Interviewer: The target is a DUF255 domain-containing protein from Bacteroidota: MKNTSYNFIFAVWLIGSLISVQTVQAALKTDPIKKVKSTKINFIENSWTAALKKARTEHKYIFVDAYASWCGPCKQLKNTTFNDKEAAAFFNKNFVNLSIDMEKGEGVNLADQWGVQEYPTLMIFDSSGKKVLTSTGFLQPQDLIKFGQQALKKSKS

The starting antibody Fv, numbered sequentially along each chain, is: VH: EVQLQQSGAELVKPGASVKLSCKASGYTFTDDYIHWVKQRPGRGLEWIGRIYTEDGVAKYNLKFKSKATLTVDKPSSTAYMQLSSLTSEDSAVYYCARANYDDDKWAEYWGQGTTLTVSS VL: QAVVTQESALTTSPGETVTLTCRSSTGASLEGAGVNWVQEKPRHLFTGLIGGTSNRFPGVPARFSGSLIGNKAALTITGAQTEDEAIYFCALKTARYVVFGGGTKLTVL

The two are predicted to dock like this:
């Protein structure tokens, strides 16, 4: 039986085309390297359900940026603190991060449920969706890291 | 130029419902909020609620949550407010006002108002 | 629910500087909220003046300025003109609602 594998196009002839197999197999790798790193906090956008599901699967707490698009301090967080390398490394490692607009979609009802009265409201929930910690207003990167660290300390008690 | 044209005056009986309209022109009726405001003599202005025109999701003043229903019709660039179970307390001038989605400035442009009279 | 209060009436003269105030009734800071100022002229003519506490809408004369410190927002008219005679409302925009002050009637004599 000749055979060369049929999984590639035509290498039957050549060489058993061992080389072509290798080339094709390299091309089917899934997503490429993930060395692209984050110099910013990676947020799930506008889906509490997706954040909860990921938090349960990964056994992580959830960090929430509850904002409005018209809120100046909210824009400042998005343009400065959330782009800080140290804050990004800390939050991307330890939390599922959710950014959610409280003025549209499901955010309108969630703002009521969470008691959000001003923007930004930064919150941390456990993996079951229970609120652990809240802070209102702008935070600089080091204060945001302290906020996250404080929530993780509560998880040990 | 931005204009908000409101529907004409209404005279209605107690217990009825009415649907007020606010037609926008001079801009693209997307990604903005339409606010609704009640004015009675001696009572100042009361915010009823607002609706986001892109998704049609409304936010209400709790006082008006069972009274008012806000909707939009994007093809006609028109926002609506339905008022139900009318009483004499609902007699007022009602305004619509526009705010941009991304702007912390709101109420730059107002409609001319619709006078509602509830009379037995 | 927050309540804001305004002077019921103020009188000024052409060329004078006048300041209208908008205060939290509970003493709470207004700095986390957006404060807007709206002018009502006769026959229900409403126009926005100031949004986001201090930002003039396009076409609003430079004599109008807004400020906020703590629990007090202010609308200042520097060099009032006779056409500035109107009712001025402040509006506090929060995450949950918009609250209007009672309005200040400004008379310019």
């Amino acid at each position: 039986m000749k055979n060369t594998s049929y999984n590639f196009i035509f290498a039957v002839w050549l060489i058993g085309s061992l080389i072509s197999v290798q080339t094709v197999q390299a091309a089917l790798k899934t997503d490429p390297i993930k060395k692209v790193k984050s110099t910013k906090i990676n947020f799930i956008e506008n889906s509490w359900t997706a954040a909860l599901k990921k938090a349960r699967t990964e056994h992580k707490y959830i960090f929430v940026d509850a904002y409005a698009s018209w809120c100046g301090p909210c824009k400042q967080l998005k343009n400065t603190t959330f782009n800080d390398k140290e804050a990004a490394a800390f939050f991307n490692k330890n939390f599922v991060n959710l950014s959610i607009d409280m003025e549209k979609g499901e955010g309108v009802n969630l703002a009521d449920q969470w008691g959000v009265q001003e923007y930004p409201t930064l919150m941390i929930f456990d993996s079951s969706g229970k609120k652990v910690l809240t802070s209102t207003g702008f935070l600089q990167p080091q204060d945001l890291i302290k906020f996250g660290q404080q929530a993780l300390k509560k998880s040990k008690s | 130029e931005v204009q908000l044209q409101q529907s004409g005056a209404e005279l209605v009986k107690p217990g009825a419902s009415v649907k007020l309209s606010c037609k926008a022109s001079g801009y693209t009726f997307t990604d903005d909020y339409i606010h609704w405001v009640k004015q009675r003599p001696g009572r100042g202005l009361e915010w009823i609620g607002r609706i986001y025109t892109e998704d049609g999701v409304a936010k209400y003043n709790l006082k008006f949550k069972s009274k008012a229903t806000l909707t939009v019709d994007k093809p006609s660039s028109t926002a609506y407010m339905q008022l139900s179970s009318l009483t004499s307390e609902d007699s007022a001038v009602y305004y619509c006002a526009r705010a941009n989605y991304d702007d912390d400035k709101w109420a730059e442009y107002w409609g001319q108002g619709t006078t509602l009279t509830v009379s037995s | 629910q927050a309540v804001v209060t305004q002077e019921s009436a103020l009188t000024t003269s052409p060329g004078e500087t006048v300041t209208l105030t908008c205060r939290s009734s509970t003493g709470a800071s207004l700095e986390g909220a957006g404060v807007n100022w709206v002018q009502e002229k006769p026959r229900h003519l409403f126009t926005g003046l100031i949004g986001g506490t201090s930002n003039r809408f396009p076409g609003v004369p430079a004599r109008f300025s807004g400020s906020l410190i703590g629990n007090k927002a202010a609308l200042t008219i520097t060099g009032a003109q006779t056409e500035d005679e109107a009712i001025y409302f402040c509006a506090l925009k929060t995450a949950r609602y918009v609250v209007f002050g009672g309005g200040t009637k400004l008379t310019v004599l």

Designer: Every structure and binding outcome here comes from computation, with nothing measured.

Interviewer: Heavy-chain Tyr101 in CDR-H3 hydrogen-bonds to the target's Ser69 and Asp101 and lies against its Lys104; Trp106 has no steady contact. Would Tyr101→Asp + Trp106→Glu make the binder better?

Designer: Probably, yes, and both changes carry forward. The new aspartate still bonds to Ser69 and forms a salt bridge with Lys104, which plausibly outweighs sitting near the target's like-charged Asp101. Glu106 makes no steady contact, though its contribution can't be separated.

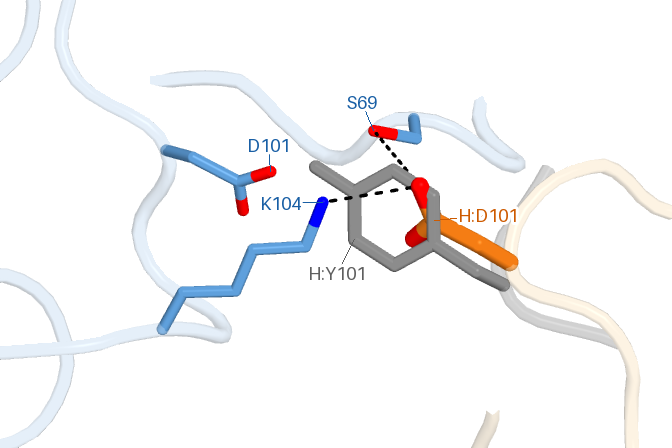
Heavy-chain Tyr101→Asp, with the old side chain gray, the new one orange, and target Ser69, Asp101 and Lys104 blue. Dashes in these pictures mark polar contacts in a single prediction; the description keeps to bonds found in a majority of the models.

Interviewer: Light-chain Glu31 grazes target Pro73, Ala33 has no steady partner, and Arg96 in CDR-L3 rests on Gln117. With Glu31→Thr + Ala33→Tyr + Arg96→Gln, should we expect improvement?

Designer: Yes, a large improvement is expected, making this the best design so far. Thr31 remains peripheral, Tyr33 packs against target Glu118, and Gln96 hydrogen-bonds to the backbone of Ala111 and Val116. The added ring surface and well-placed amide may both help, despite the heavy chain losing two salt bridges to target Glu103.

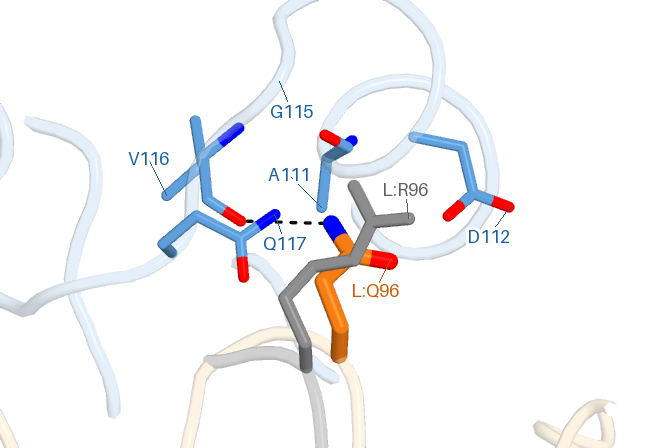
Light-chain Arg96→Gln beside target Ala111, Val116 and Gln117.

Interviewer: Heavy-chain Tyr33 bonds to target Glu103's backbone, and Val57 meets Val108. Light-chain Gly32 shares a backbone hydrogen bond with target Tyr119. What is the net effect of heavy-chain Tyr33→Phe + Val57→Phe + light-chain Gly32→Pro?

Designer: A large predicted loss. Phe33 keeps its packing but has no hydroxyl for bonding, Phe57 meets target Gly105 instead of Val108, and Pro32, lacking an amide hydrogen, loses the Tyr119 bond. Any of these could matter.

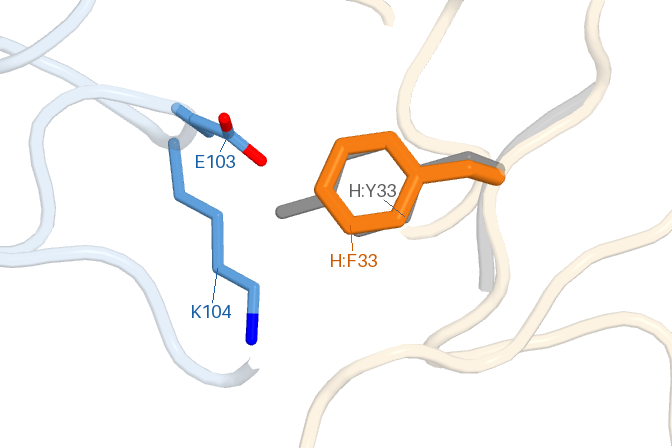
Heavy-chain Tyr33→Phe beside target Glu103 and Lys104.

Interviewer: Besides heavy-chain Val57 on target Val108, light-chain Gly34 brushes Trp70, and Thr94 skims Glu103, Gln117 and Tyr119. Would heavy-chain Val57→Ala + light-chain Gly34→Asp + Thr94→Ile help?

Designer: Probably not; it looks far worse, with no reliable binding pose. Alanine offers Val108 less hydrophobic surface, and the light-chain replacements might crowd the interface, but that is conjecture.

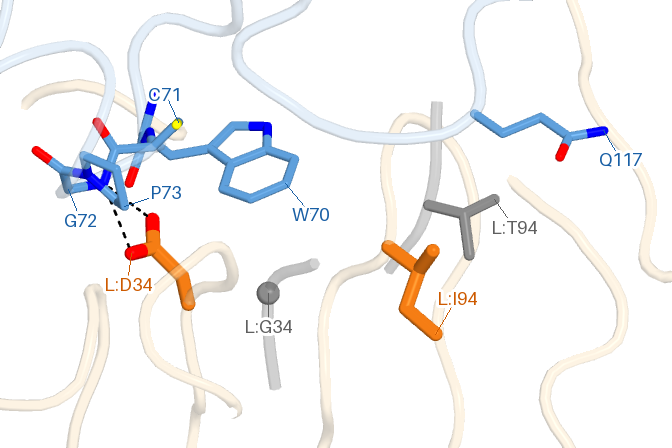
Light-chain Gly34→Asp + Thr94→Ile near target Trp70, Pro73 and Gln117.

Interviewer: Heavy-chain Asp101 holds target Ser69 and Lys104, Val57 touches Val108, and light-chain Lys93 leans on Trp70. If we introduce heavy-chain Val57→Phe + Asp101→Glu + light-chain Lys93→Leu, should the binder improve?

Designer: No, expect a steep decline, again without a dependable complex. Glutamate keeps the charge but may overshoot Ser69. Phe57 has now appeared in two poor variants, though never alone.

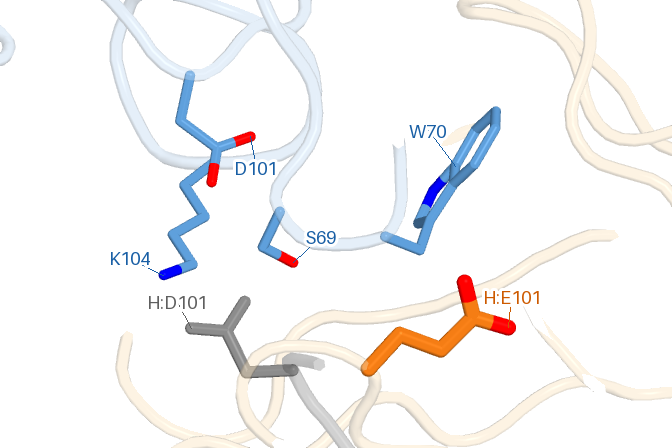
Heavy-chain Asp101→Glu, overlaid on the earlier design's pose, with target Ser69, Asp101 and Lys104.

Interviewer: Heavy-chain Asp55 bonds to target Gly105's backbone, Asp104 pairs with Lys75, and light-chain Gly34 just reaches Trp70. What does heavy-chain Asp55→Asn + Asp104→Arg + light-chain Gly34→Asn do to binding overall?

Designer: The prediction is a large net loss, and the placement is uncertain. Arginine would put a positive charge where an acid complemented Lys75, making it a reasonable suspect.

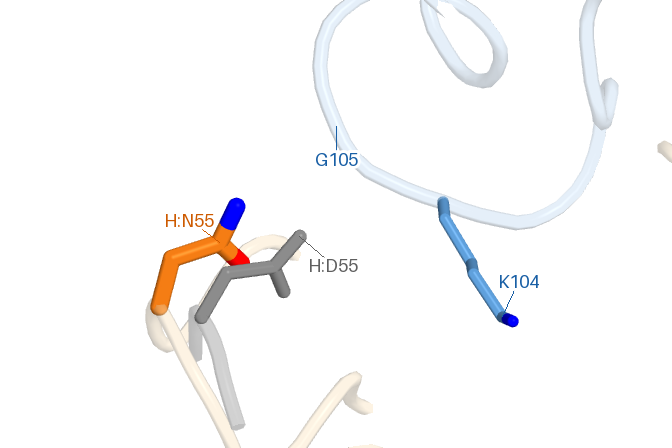
Heavy-chain Asp55→Asn, superimposed on the earlier design's pose, near target Lys104 and Gly105.

Interviewer: Light-chain Ala95 nestles against target Val116, Gln117 and Tyr119, bonding backbone to backbone with Gln117. Light-chain Tyr33 covers Glu118, and heavy-chain Asp104 pairs with Lys75. Would heavy-chain Asp104→Tyr + light-chain Tyr33→Lys + Ala95→Asp be better?

Designer: Probably not; it looks much worse, and no convincing pose emerges. Tyr104 cannot form the salt bridge, and Asp95 would bring charge into a snug, partly hydrophobic spot, which is likely costly.

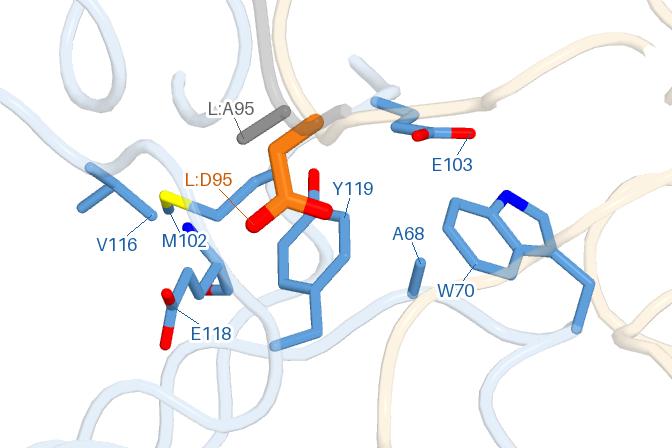
Light-chain Ala95→Asp, laid onto the earlier design's pose, among target Val116, Glu118 and Tyr119.

Interviewer: In CDR-L1, light-chain Gly32 bonds to target Tyr119, Tyr33 rests on Glu118, and Gly34 grazes Trp70. Should we expect improvement from Gly32→Arg + Tyr33→His + Gly34→Pro?

Designer: No, expect a decline. Arg32 gains a salt bridge to Glu118, His33 still packs there, and Pro34 contacts Trp70. But the Tyr119 bond disappears, as does heavy-chain Tyr33's bond to Glu103. The added contacts apparently don't compensate.

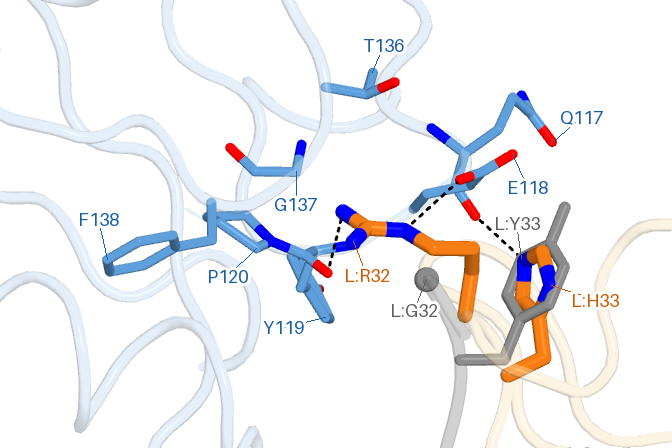
Light-chain Gly32→Arg + Tyr33→His beside target Glu118 and Tyr119.

Interviewer: Heavy-chain Asp55 bonds to target Gly105, Asp103 lies on Trp70, and light-chain Thr94 makes only glancing contacts. What is the net effect of heavy-chain Asp55→Asn + Asp103→Ile + light-chain Thr94→Ser?

Designer: A large loss in modelled binding. Asn55 gives up the Gly105 bond, perhaps because a neutral amide is a weaker acceptor. Ile103, although hydrophobic, loses the Trp70 contact, while Ser94 stays marginal. Neighboring contacts also rearrange, so the cause is unclear.

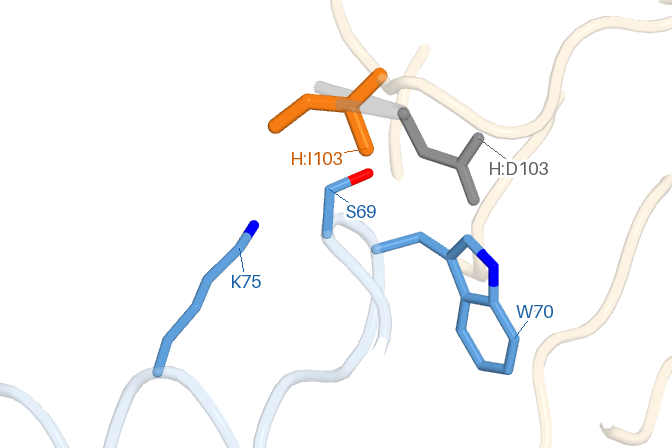
Heavy-chain Asp103→Ile near target Ser69, Trp70 and Lys75.

Interviewer: Light-chain Tyr33 sits against target Glu118, and Tyr97 only brushes Gln117. Would Tyr33→Leu + Tyr97→Phe improve things?

Designer: Probably not; it looks worse. Leu33 still packs against Glu118, and Phe97 has no steady contact. A broad ring with a polar tip may suit that glutamate better than leucine, but the contacts barely explain the decline.

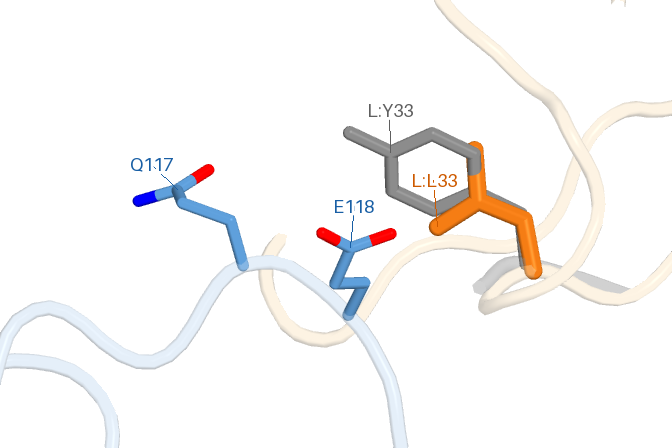
Light-chain Tyr33→Leu with target Gln117 and Glu118.

Interviewer: Heavy-chain Asp102 pairs with target Lys75. Light-chain Ser29 has no steady partner, and Gln96 bonds to Ala111 and Val116. With heavy-chain Asp102→Ser + light-chain Ser29→Asp + Gln96→Arg, should binding improve?

Designer: No, expect a sharp decline. Ser102 loses the salt bridge, Asp29 adds no steady contact, and Arg96 returns to Gln117 without either backbone bond. That fits glutamine being valuable at 96, without isolating it.

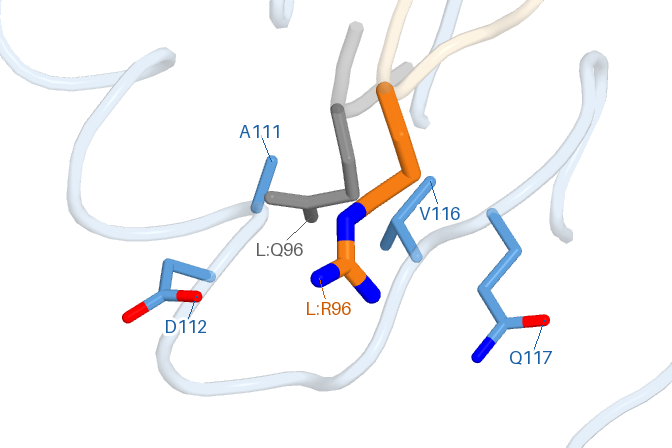
Light-chain Gln96→Arg beside target Ala111, Val116 and Gln117.

Interviewer: Heavy-chain Tyr52 lies along target Lys104, while light-chain Gly32 and Tyr33 engage Tyr119 and Glu118. What is the net result of heavy-chain Tyr52→Phe + light-chain Gly32→Arg + Tyr33→Trp?

Designer: A large predicted loss. Phe52 keeps its packing, Arg32 forms a salt bridge with Glu118, and Trp33 hydrogen-bonds to it too. Those look like gains, so the contacts explain little beyond the missing Tyr119 backbone bond.

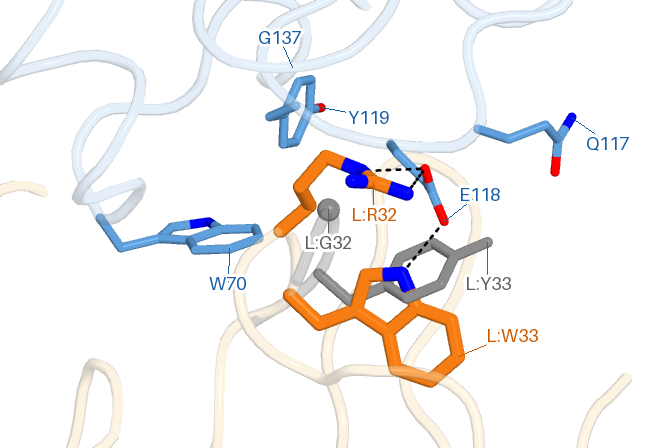
Light-chain Gly32→Arg + Tyr33→Trp near target Trp70, Glu118 and Tyr119.

Interviewer: Heavy-chain Tyr33 bonds to target Glu103 and touches Lys104, Asp102 pairs with Lys75, and light-chain Tyr33 covers Glu118. Would heavy-chain Tyr33→Leu + Asp102→Asn + light-chain Tyr33→Trp make a better binder?

Designer: Probably not; it looks worse. Leu33 and Trp33 preserve their packing, but the Glu103 bond goes and neutral Asn102 lets go of Lys75. Those polar losses seem to outweigh a new salt bridge between heavy-chain Asp31 and target Lys104.

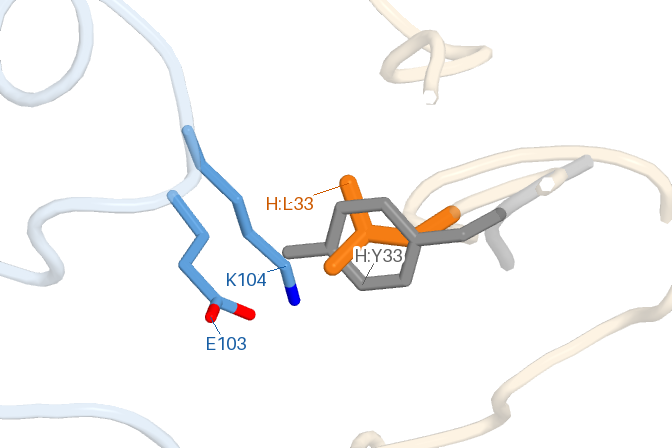
Heavy-chain Tyr33→Leu against target Glu103 and Lys104.

Interviewer: Light-chain Thr31 skims target Pro73 and Tyr119, Gly32 bonds to Tyr119, and Tyr97 grazes Gln117. If we introduce Thr31→Gly + Gly32→Asp + Tyr97→Phe, is improvement expected?

Designer: No, expect a large decline. Gly31 and Phe97 shed only faint contacts. Asp32 loses the backbone bond and puts its negative charge beside target Glu118, the likeliest problem.

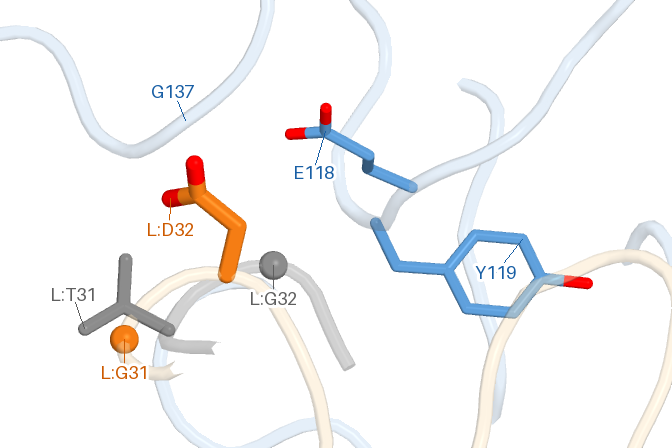
Light-chain Thr31→Gly + Gly32→Asp beside target Glu118 and Tyr119.

Interviewer: Light-chain Lys93 rests on target Trp70, with Gly32 and Tyr33 at Tyr119 and Glu118. What is the net effect of Gly32→Trp + Tyr33→Arg + Lys93→Ser?

Designer: A predicted loss. Trp32 packs against Trp70, Glu118 and Tyr119 but lacks the backbone bond. Arg33 turns toward Trp70 and pairs with Glu103, while short Ser93 loses contact. Heavy-chain Tyr33's hydrogen bond and Asp102's salt bridge also go, suggesting the bulkier loop unsettles the wider interface.

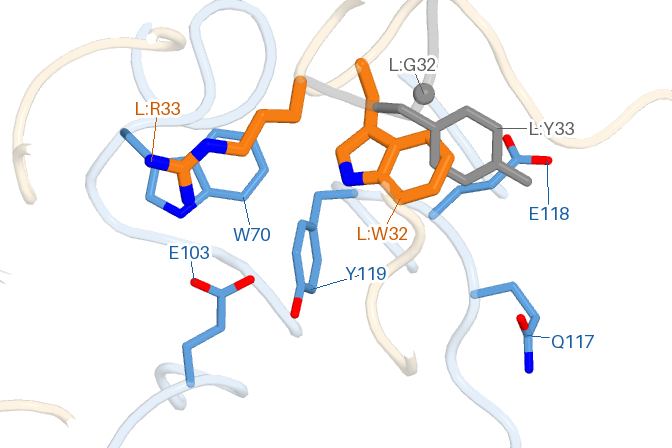
Light-chain Gly32→Trp + Tyr33→Arg among target Trp70, Glu103, Glu118 and Tyr119.

Interviewer: Heavy-chain Tyr52 meets target Lys104, Lys59 touches Val108 and pairs with Asp112, and light-chain Gly32 bonds to Tyr119. Would heavy-chain Tyr52→Trp + Lys59→Arg + light-chain Gly32→Asp be an improvement?

Designer: Probably not; it looks far worse, with no trustworthy pose. The larger heavy-chain residues may fit poorly, and Asp32 could again repel Glu118.

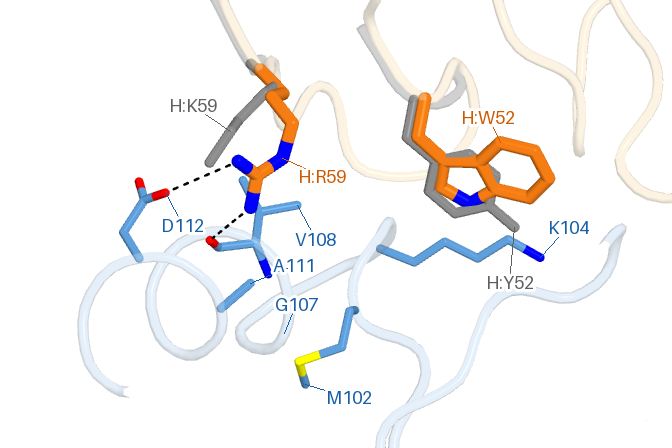
Heavy-chain Tyr52→Trp + Lys59→Arg near target Lys104, Val108 and Asp112.

Interviewer: Which design comes out best overall?

Designer: The second variant, carrying heavy-chain Tyr101→Asp + Trp106→Glu and light-chain Glu31→Thr + Ala33→Tyr + Arg96→Gln. It has a confidently modelled interface and is predicted to bind far better than the start: VH: EVQLQQSGAELVKPGASVKLSCKASGYTFTDDYIHWVKQRPGRGLEWIGRIYTEDGVAKYNLKFKSKATLTVDKPSSTAYMQLSSLTSEDSAVYYCARANDDDDKEAEYWGQGTTLTVSS VL: QAVVTQESALTTSPGETVTLTCRSSTGASLTGYGVNWVQEKPRHLFTGLIGGTSNRFPGVPARFSGSLIGNKAALTITGAQTEDEAIYFCALKTAQYVVFGGGTKLTVL

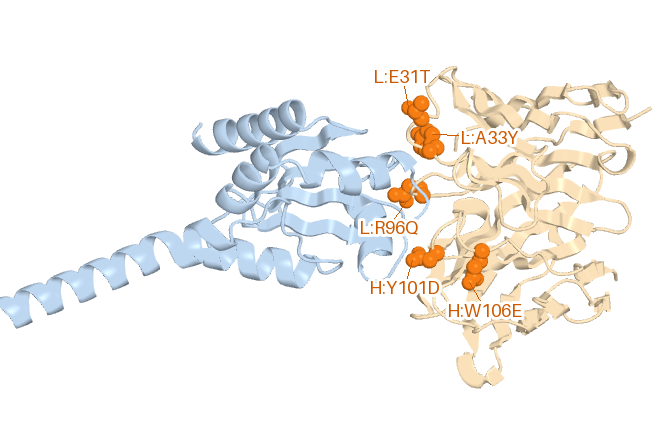
The final complex, target pale blue and binder pale orange, with side chains that differ from the start as orange spheres.

Interviewer: What does this target want from a binder?

Designer: The changes came in groups, so individual preferences are inferences. On the heavy chain, the predictions favor an acidic CDR-H3: Asp101 for target Ser69 and Lys104, Asp102 and Asp104 for Lys75, and Asp103 against Trp70. They also favor Tyr33's hydroxyl at target Glu103, Tyr52's ring along Lys104, Asp55 as an acceptor for Gly105, compact Val57 on Val108, and Lys59 opposite Asp112.

On the light chain, they favor close hydrogen bonding to the target's backbone: Gly32 to Tyr119, small Ala95 to Gln117, and Gln96's amide to Ala111 and Val116. Tyr33 supplies a ring against target Glu118, and Lys93 a long side chain against Trp70.

They argue against replacing the light-chain glycines at 32 and 34, placing an acid beside target Glu118, removing the acids facing Lys75, or trading backbone hydrogen bonds for extra bulk or salt bridges.